The target is a DUF433 domain-containing protein, and the binder is a nanobody of 121 residues, a single antibody domain that reaches its target mainly through three loops, CDR1, CDR2 and CDR3. Residues are numbered sequentially along each chain as shown.

Target sequence: MKTAPRVISNPAILGGKLVVKGTRISVEFILELMTSGMTVSEIIKEYPQLTAADIKAAFNQDIATAIT
Starting binder sequence: QVQLQESGGGLVQAGGSLRLSCTYSGQGYLPIFAGWFRQAPGKERETVATISLIFGDIQYADAVKGRFTISRDNAKDTVYLEMNSLKPEDTAVYYCASVTRRRGRPRVLNWGQGTQVTVSS

Folding the sequences together gives this model.
């Protein structure tokens, strides 16, 4: 039995972009916020539906996709 | 443009040690990942050790755990792989890779040219 992922793709959500499960917040959006200089804490303040684990999962997914 | 420069490979006897270095350069890029990968002749490239540069998480392949250490020097934009207790099965070309991001642009994966590590018995 596998653990449910924190980052998912659903065709009905943002055209199938990778999003944090239970939100309409995309992995790409989170990564752009970090690249622009926002800290994890600042992102959570602005988007309180996100947890630090969600943001970490977004980064890990982006890295995994990049290296395969 | 991000560029990667590897060094430190060579020929070493079994039980010996080597330290690989990977220096990356490029203005305006945020490095988010660095890793060491290796490829032996006739085999697929495999992950050796990785580091998340934002969160600090480190992972090792089972075959190298306890013998290899990945680390970084933020002041020198350099990632290291310290390889101890080397075995003939560690013989491979070792590649450094880095994932970087820049505002308003897609992420970029860059690879080094590779450095040969040969472990003789």
């Amino acid at each position: 039995m596998k653990t449910a992922p924190r980052v998912i793709s659903n065709p009905a959500i943002l055209g199938g972009k990778l999003v944090v499960k239970g939100t309409r917040i995309s992995v790409e959006f989170i990564l752009e916020l970090m690249t622009s200089g926002m800290t994890v804490s600042e992102i959570i303040k602005e988007y309180p539906q996100l947890t630090a684990a969600d943001i970490k999962a977004a980064f890990n997914q982006d890295i995994a996709t990049a290296i395969t | 443009q991000v560029q990667l420069q590897e060094s430190g490979g060579g020929l070493v006897q079994a039980g010996g040690s080597l330290r690989l270095s990977c220096t990356y350069s490029g203005q305006g890029y945020l490095p988010i990942f660095a890793g060491w990968f290796r490829q032996a002749p006739g085999k697929e490239r495999e992950t050796v050790a990785t580091i998340s540069l934002i969160f600090g998480d480190i992972q090792y392949a089972d075959a190298v755990k306890g013998r290899f250490t990945i680390s970084r020097d933020n002041a020198k934009d350099t990632v290291y792989l310290e390889m101890n207790s080397l075995k003939p099965e560690d013989t491979a070309v070792y590649y450094c890779a880095s994932v970087t991001r820049r505002r308003g642009r897609p992420r970029v994966l860059n690879w080094g040219q590779g450095t040969q590590v040969t472990v003789s018995s």

Every structure and every binding outcome described here is computed, not measured, and any of them could be mistaken.

The starting design sits against helical parts of the target, and its modelled interface has a greasy center with charged edges. From CDR1, Ile32 packs against target Phe59 and Ile63, while Phe33 lies against target Ile63 and Ile67. From CDR2, Ile54 covers target Met34 and Phe59, and Phe55 fills a pocket formed by target Val40, Ile55, Lys56 and Phe59. Beside it, binder Asp57 forms a salt bridge with target Lys56. CDR3 supplies two arginines: Arg101 pairs with target Glu28 and Asp62 and rests on target Leu31, while Arg107 pairs with target Asp62 and also touches Thr65 and Ala66. The backbone of binder Gly104 hydrogen-bonds to target Glu32. Val99, Arg103 and Leu109 add smaller contacts with target Ala66, Ser36 and Ile67 respectively.

This design is the first reference. Each mutant is built on the current reference and replaces it only if it is predicted to bind better.

The first mutant carries Ile32Gln in CDR1. Predicted call: worse. In the reference, Ile32 packs against target Phe59 and Ile63, but the model cannot place Gln32 reliably, so its new contacts are unknown. A likely reason is that a polar amide is a poorer match than isoleucine for these two hydrophobic residues, at least in this sequence background. The reference is unchanged.

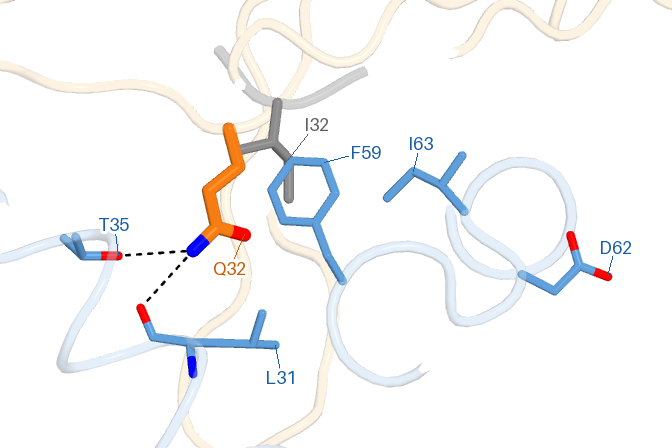
Close-up of Ile32Gln near target residues Leu31, Thr35, Phe59, Asp62 and Ile63, with the old side chain in gray, the new one in orange and the target's residues in blue. In every panel, a dashed line is a polar contact in that particular model; a bond that most other predictions lack is treated as absent in the text.

The next mutant combines Ile32Met in CDR1 with Gly104Glu and Leu109Ile in CDR3. When the three are introduced into the reference, predicted binding to the target is left essentially unchanged. Met32 still packs on target Phe59 and Ile63, Ile109 still packs on target Ile67, and the backbone of residue 104 keeps its hydrogen bond to target Glu32. Two of the swaps exchange one hydrophobic side chain for another, which probably helps explain why so little changes. The reference stays as it was.

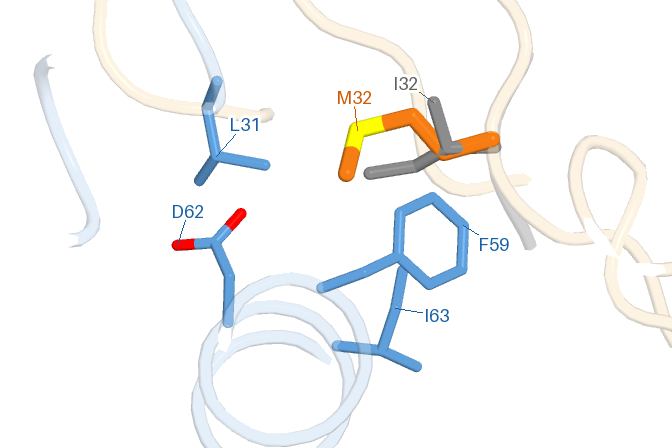
Close-up of Ile32Met near target residues Leu31, Phe59, Asp62 and Ile63.

Now three mutations arrive together: Phe55Leu in CDR2, with Val99Met and Arg101Trp in CDR3. Binding of the target by this binder is predicted to deteriorate. None of the new side chains has a dependable position. What is at stake is clear from the reference: the Phe55 pocket, the contact of Val99 with target Ala66, and the salt bridges from Arg101 to target Glu28 and Asp62. Tryptophan carries no charge to replace those bridges, a plausible source of loss, but the three effects cannot be separated. The mutant is set aside.

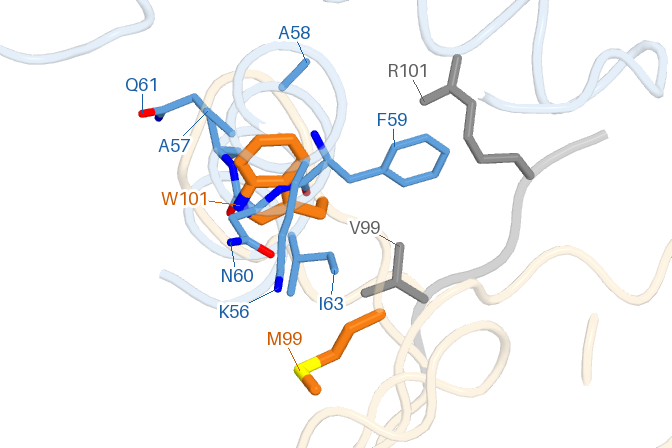
Close-up of Arg101Trp and Val99Met, laid onto the earlier design's pose, near target residues Lys56, Ala57, Ala58, Phe59, Asn60, Gln61 and Ile63.

Another triple mutant joins Phe33Ile in CDR1 to Arg103Asn and Leu109Met in CDR3. With these mutations, the binder may well bind the target less avidly, according to the prediction. In the reference, Phe33 packs on target Ile63 and Ile67, Arg103 on target Ser36, and Leu109 on target Ile67; the replacements have no trustworthy placement. Isoleucine is smaller than phenylalanine and may cover less of the target, though the blame could lie with any of the three. The reference does not change.

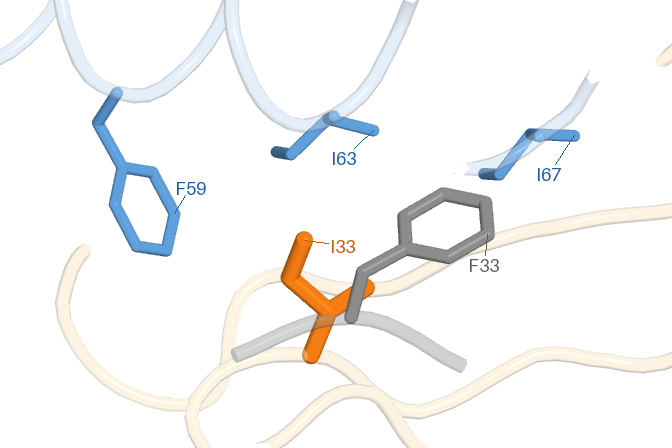
Close-up of Phe33Ile near target residues Phe59, Ile63 and Ile67.

Arg107Pro, in CDR3, is tested alone. In silico, it should not alter affinity for the target. This is instructive, because Arg107 makes both a salt bridge to target Asp62 and a side-chain hydrogen bond to that residue's backbone. Pro107 keeps only packing against target Asp62 and Ala66. Perhaps the lost charge matters little because binder Arg101 also pairs with target Asp62. The reference keeps its arginine.

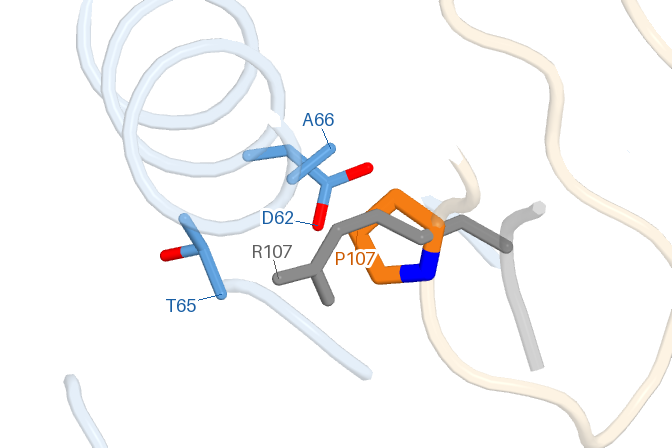
Close-up of Arg107Pro near target residues Asp62, Thr65 and Ala66.

Ile54Val trims a CDR2 side chain by a single carbon. Against the target, this mutant is predicted to perform on par with the reference. Val54 packs on the same two target residues as Ile54, Met34 and Phe59. Both side chains are branched and hydrophobic, so the likely explanation is simply that the chemistry is conserved. Isoleucine remains in the reference.

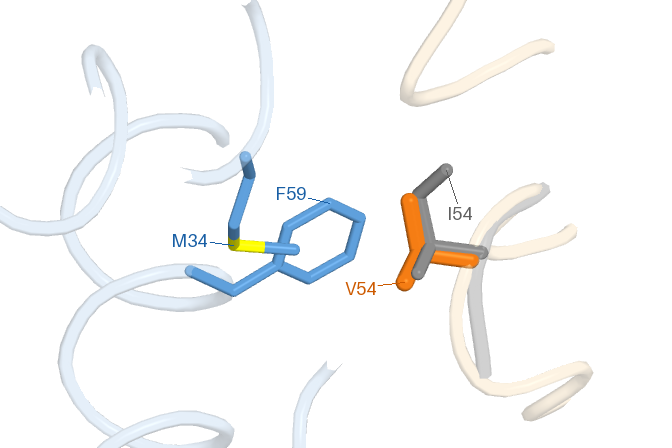
Close-up of Ile54Val near target residues Met34 and Phe59.

The following mutant brings together Ile32Leu in CDR1, Phe55Gly in CDR2 and Leu109Ile in CDR3. Predicted call: worse. The model offers no firm position for any of the three. Glycine has no side chain with which to fill the space Phe55 occupies among target Val40, Ile55, Lys56 and Phe59, so that loss is a reasonable suspect. It is not proven, since the mutations are never separated here. The reference stands.

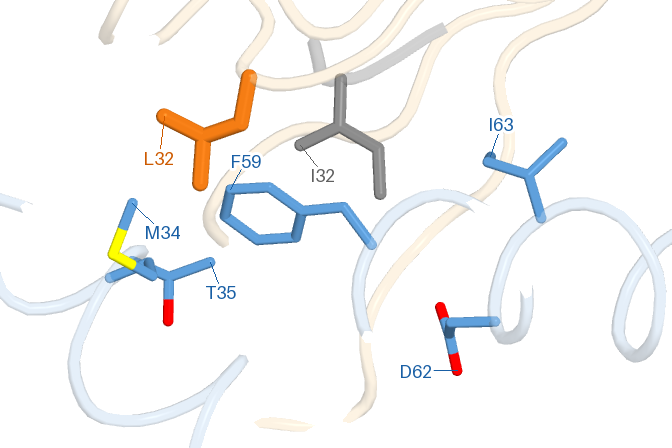
Close-up of Ile32Leu near target residues Met34, Thr35, Phe59, Asp62 and Ile63.

Leu30Gly and Phe33Tyr in CDR1 are next combined with Phe55Ile in CDR2. When they are introduced into the reference, binding to the target is predicted to be weakened. Leu30 makes only slight contact with target Met34 and Thr35, whereas Phe33 and Phe55 both pack firmly. All three replacements are poorly placed in the model. The mutant swaps an aromatic ring for a smaller aliphatic group at 55 and adds a polar hydroxyl at 33, and either change may contribute. Nothing is carried forward.

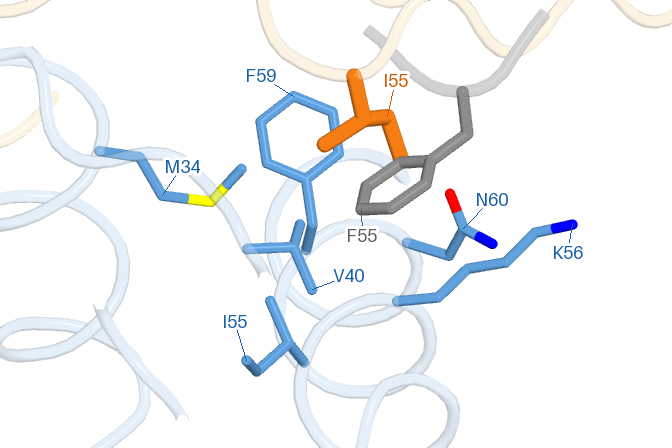
Close-up of Phe55Ile near target residues Met34, Val40, Ile55, Lys56, Phe59 and Asn60.

Asp57Pro changes one charged residue in CDR2. Binding of the target by this binder is predicted to deteriorate. In the reference, Asp57 forms a salt bridge with target Lys56. The position of Pro57 is uncertain, but proline has no charge with which to answer the lysine, and this is the probable cause. Because the mutation stands alone, the predicted loss belongs to it. Asp57 stays in the reference.

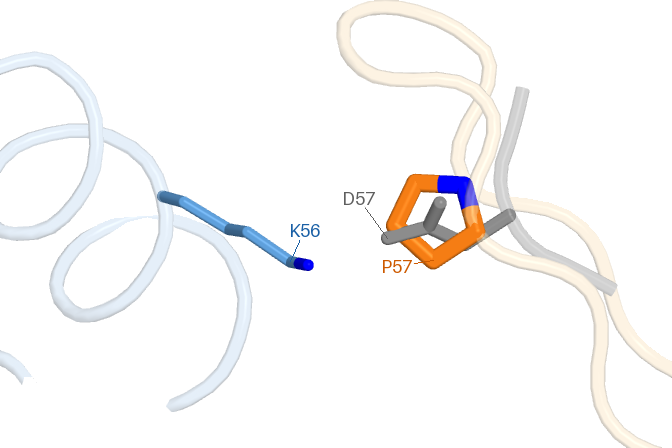
Close-up of Asp57Pro near target residue Lys56.

The next mutant unites Ile32Gln from CDR1 with Gly104His and Arg107Pro from CDR3. With these mutations, the binder may well bind the target far more avidly, the prediction suggests. Gln32 now packs on target Phe59 and Ile63 and hydrogen-bonds to target Asp62. The backbone of His104 keeps the bond to target Glu32, and Pro107 packs on target Asp62, Thr65 and Ala66. Leu30 gains packing on target Met34 and Thr35, and Val99 on target Ile63. In the starting design, Ile32Gln alone is predicted to be worse and Arg107Pro alone neutral, so the gain may come from His104 or from the combination. One possibility is that removing Arg107 leaves target Asp62 freer to bond with Gln32. All three mutations enter the reference.

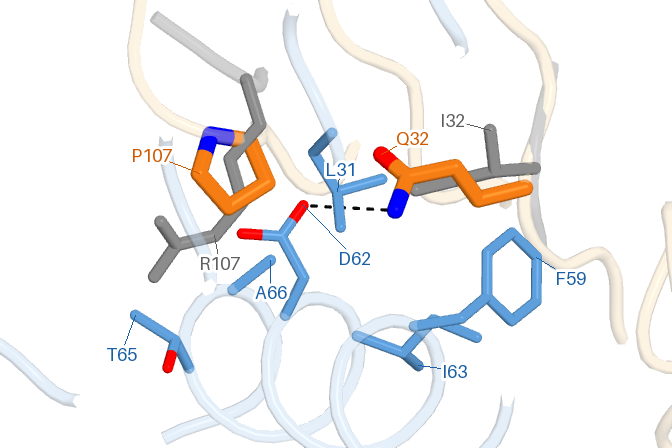
Close-up of Arg107Pro and Ile32Gln near target residues Leu31, Phe59, Asp62, Ile63, Thr65 and Ala66.

On this new reference, Ser52Asn alters a single CDR2 residue. In silico, it should raise affinity for the target. Ser52 only grazes target Phe59, while Asn52 packs on that ring and forms a hydrogen bond with target Asn60. The likely reason is reach: asparagine is larger than serine and carries a polar amide. This mutation is made alone, so the predicted gain is its own. Asn52 joins the reference.

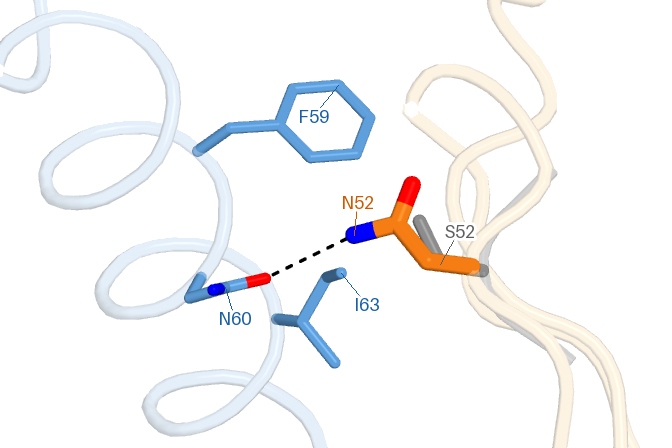
Close-up of Ser52Asn near target residues Phe59, Asn60 and Ile63.

A further triple mutant contains Leu30Phe in CDR1, Phe55Ile in CDR2 and Arg103Thr in CDR3. Against the target, it is predicted to perform far worse than the reference. Before the change, Leu30 packs on target Met34 and Thr35, Phe55 fills its pocket, and Arg103 packs on target Thr35 and Ser36. Afterward, none of the three can be placed with confidence. The loss of the aromatic ring at 55 may again be costly, though the grouping prevents a firm assignment. The reference is kept.

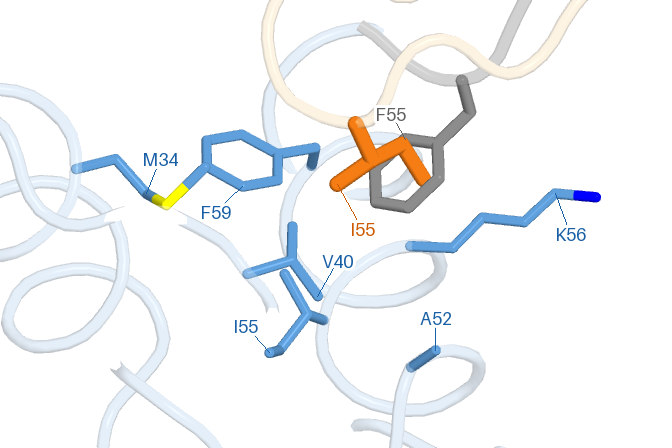
Close-up of Phe55Ile near target residues Met34, Val40, Ala52, Ile55, Lys56 and Phe59.

Pro107Lys puts a positive charge back at a CDR3 position that once held arginine. Predicted call: far worse. Pro107 packs on target Asp62, Thr65 and Ala66, and Lys107 has no reliable placement. A lysine near an aspartate might seem attractive, so charge alone does not account for the result, and the contacts do not explain it. Pro107 remains.

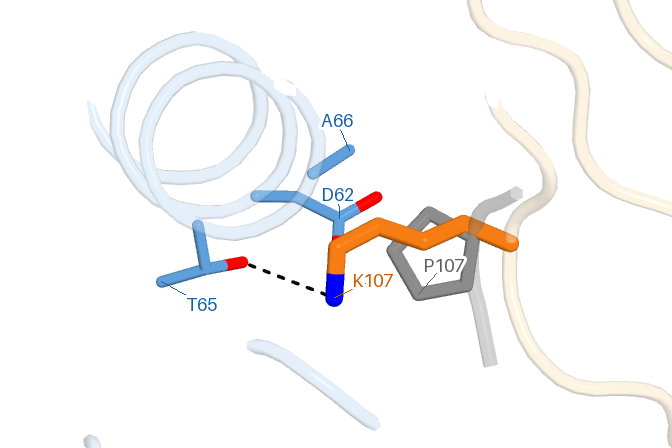
Close-up of Pro107Lys near target residues Asp62, Thr65 and Ala66.

Phe55Tyr and Asp57Glu in CDR2 are now paired with Val108Thr in CDR3. When they are introduced into the reference, binding to the target is predicted to be left essentially unchanged. Tyr55 still packs on target Lys56 and Phe59 and gains a side-chain hydrogen bond to the backbone of Lys56, but loses its contacts with target Val40 and Ile55. Glu57 preserves the salt bridge to Lys56, and residue 108 is marginal before and after. Keeping an aromatic ring at 55 and a negative charge at 57 plausibly explains the tolerance. The reference is not altered.

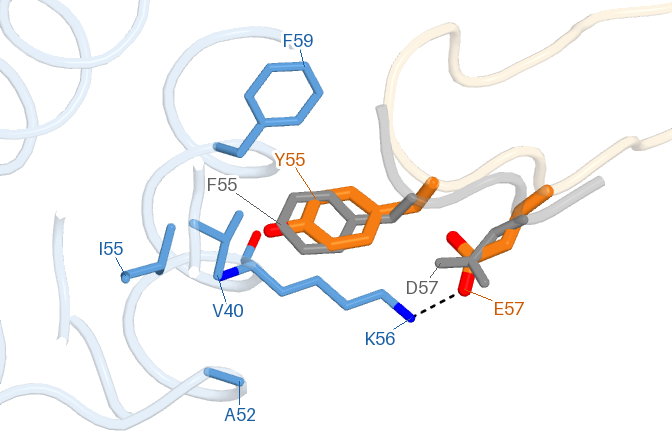
Close-up of Phe55Tyr and Asp57Glu near target residues Val40, Ala52, Ile55, Lys56 and Phe59.

Gln32Pro returns to CDR1. Binding of the target by this binder is predicted to deteriorate greatly. Gln32 packs on target Phe59 and Ile63 and hydrogen-bonds to target Asp62, whereas Pro32 cannot be located with any certainty. Proline lacks the amide needed for that side-chain bond, a probable part of the loss. Gln32 is retained.

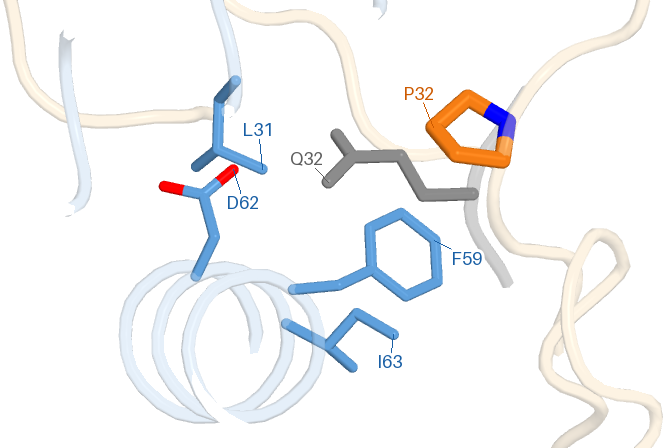
Close-up of Gln32Pro near target residues Leu31, Phe59, Asp62 and Ile63.

At the same position, Gln32Arg is tried. With it, the binder may well bind the target far less avidly, by the same kind of prediction. Here the new contacts are visible: Arg32 hydrogen-bonds to target Thr35 and packs on target Phe59, but loses both target Ile63 and the bond to target Asp62. Leu30 also gives up target Met34 and Thr35, and Val99 gives up target Ile67, while Leu109 gains target Ile67. The larger, charged side chain probably fits this site less well than glutamine. The reference holds.

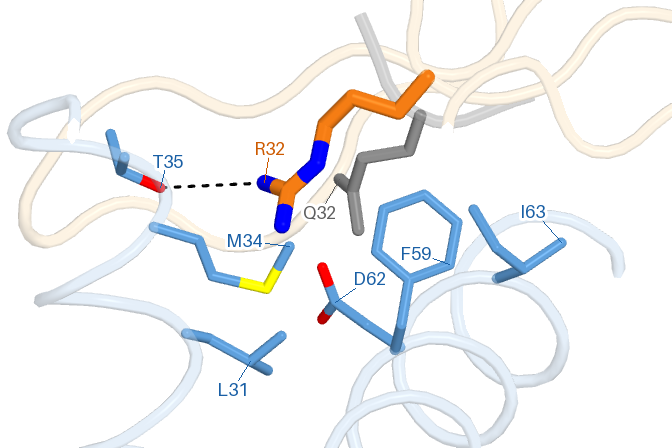
Close-up of Gln32Arg near target residues Leu31, Met34, Thr35, Phe59, Asp62 and Ile63.

The last mutant combines Leu30Phe and Pro31Leu in CDR1 with Ile54Val in CDR2. In silico, the trio should raise affinity for the target. Phe30 keeps the contacts with target Met34 and Thr35 and adds target Phe59. Residue 31 has no steady target contact before or after, and Val54 packs exactly as Ile54 does. Since Ile54Val alone is predicted to be neutral in the starting design, the larger aromatic surface of Phe30 is a reasonable candidate, but Pro31Leu is not ruled out. All three mutations are carried forward.

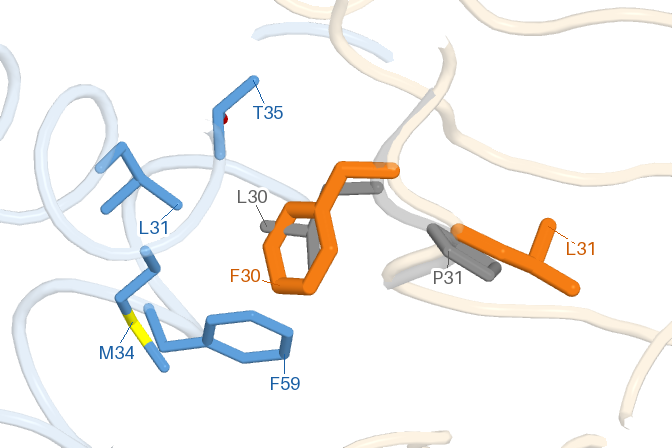
Close-up of Leu30Phe and Pro31Leu near target residues Leu31, Met34, Thr35 and Phe59.

This last mutant is the best design overall, predicted to bind far better than the starting one. It differs from the start by Leu30Phe, Pro31Leu, Ile32Gln, Ser52Asn, Ile54Val, Gly104His and Arg107Pro.

Final binder sequence: QVQLQESGGGLVQAGGSLRLSCTYSGQGYFLQFAGWFRQAPGKERETVATINLVFGDIQYADAVKGRFTISRDNAKDTVYLEMNSLKPEDTAVYYCASVTRRRHRPPVLNWGQGTQVTVSS

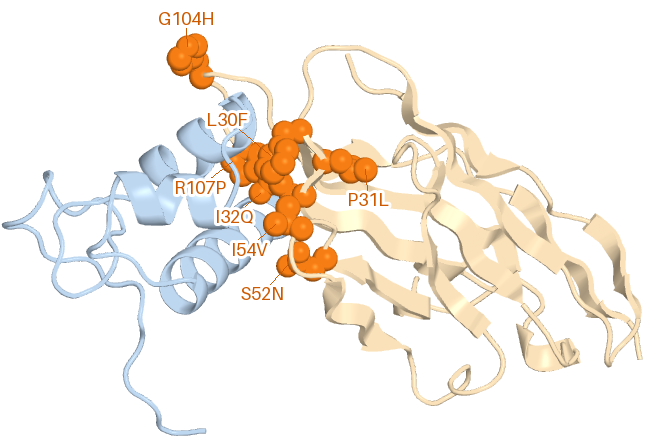
The whole final complex, with the target in pale blue, the binder in pale orange and the side chains that differ from the start shown as orange spheres.

What this target wants, as far as the predictions go, is a hydrophobic surface centered on its Phe59, with polar and charged partners placed around it. At binder position 55 they favor an aromatic side chain: phenylalanine holds the pocket and tyrosine is tolerated, while leucine, isoleucine and glycine appear only in weaker combinations. Position 33 seems best left as phenylalanine, although its replacements were never tested alone. Position 54 accepts isoleucine or valine, and phenylalanine at 30 is promising in the final combination.

Around that core, the predictions favor an acid at 57 to meet target Lys56, and they count against proline there. Asparagine at 52 is the clearest single gain. Arginine at 101, which in the final model pairs with target Glu32 and Asp62, is worth keeping, though its one replacement came with other changes. Position 32 depends on its surroundings: glutamine is unfavorable alone in the starting design but belongs to the much stronger combination with His104 and Pro107, and in that setting proline and arginine are both to be avoided. At 107, proline suits the improved design and lysine does not. At 104, the backbone bond to target Glu32 survives with glycine, glutamate or histidine, so histidine's own contribution remains open.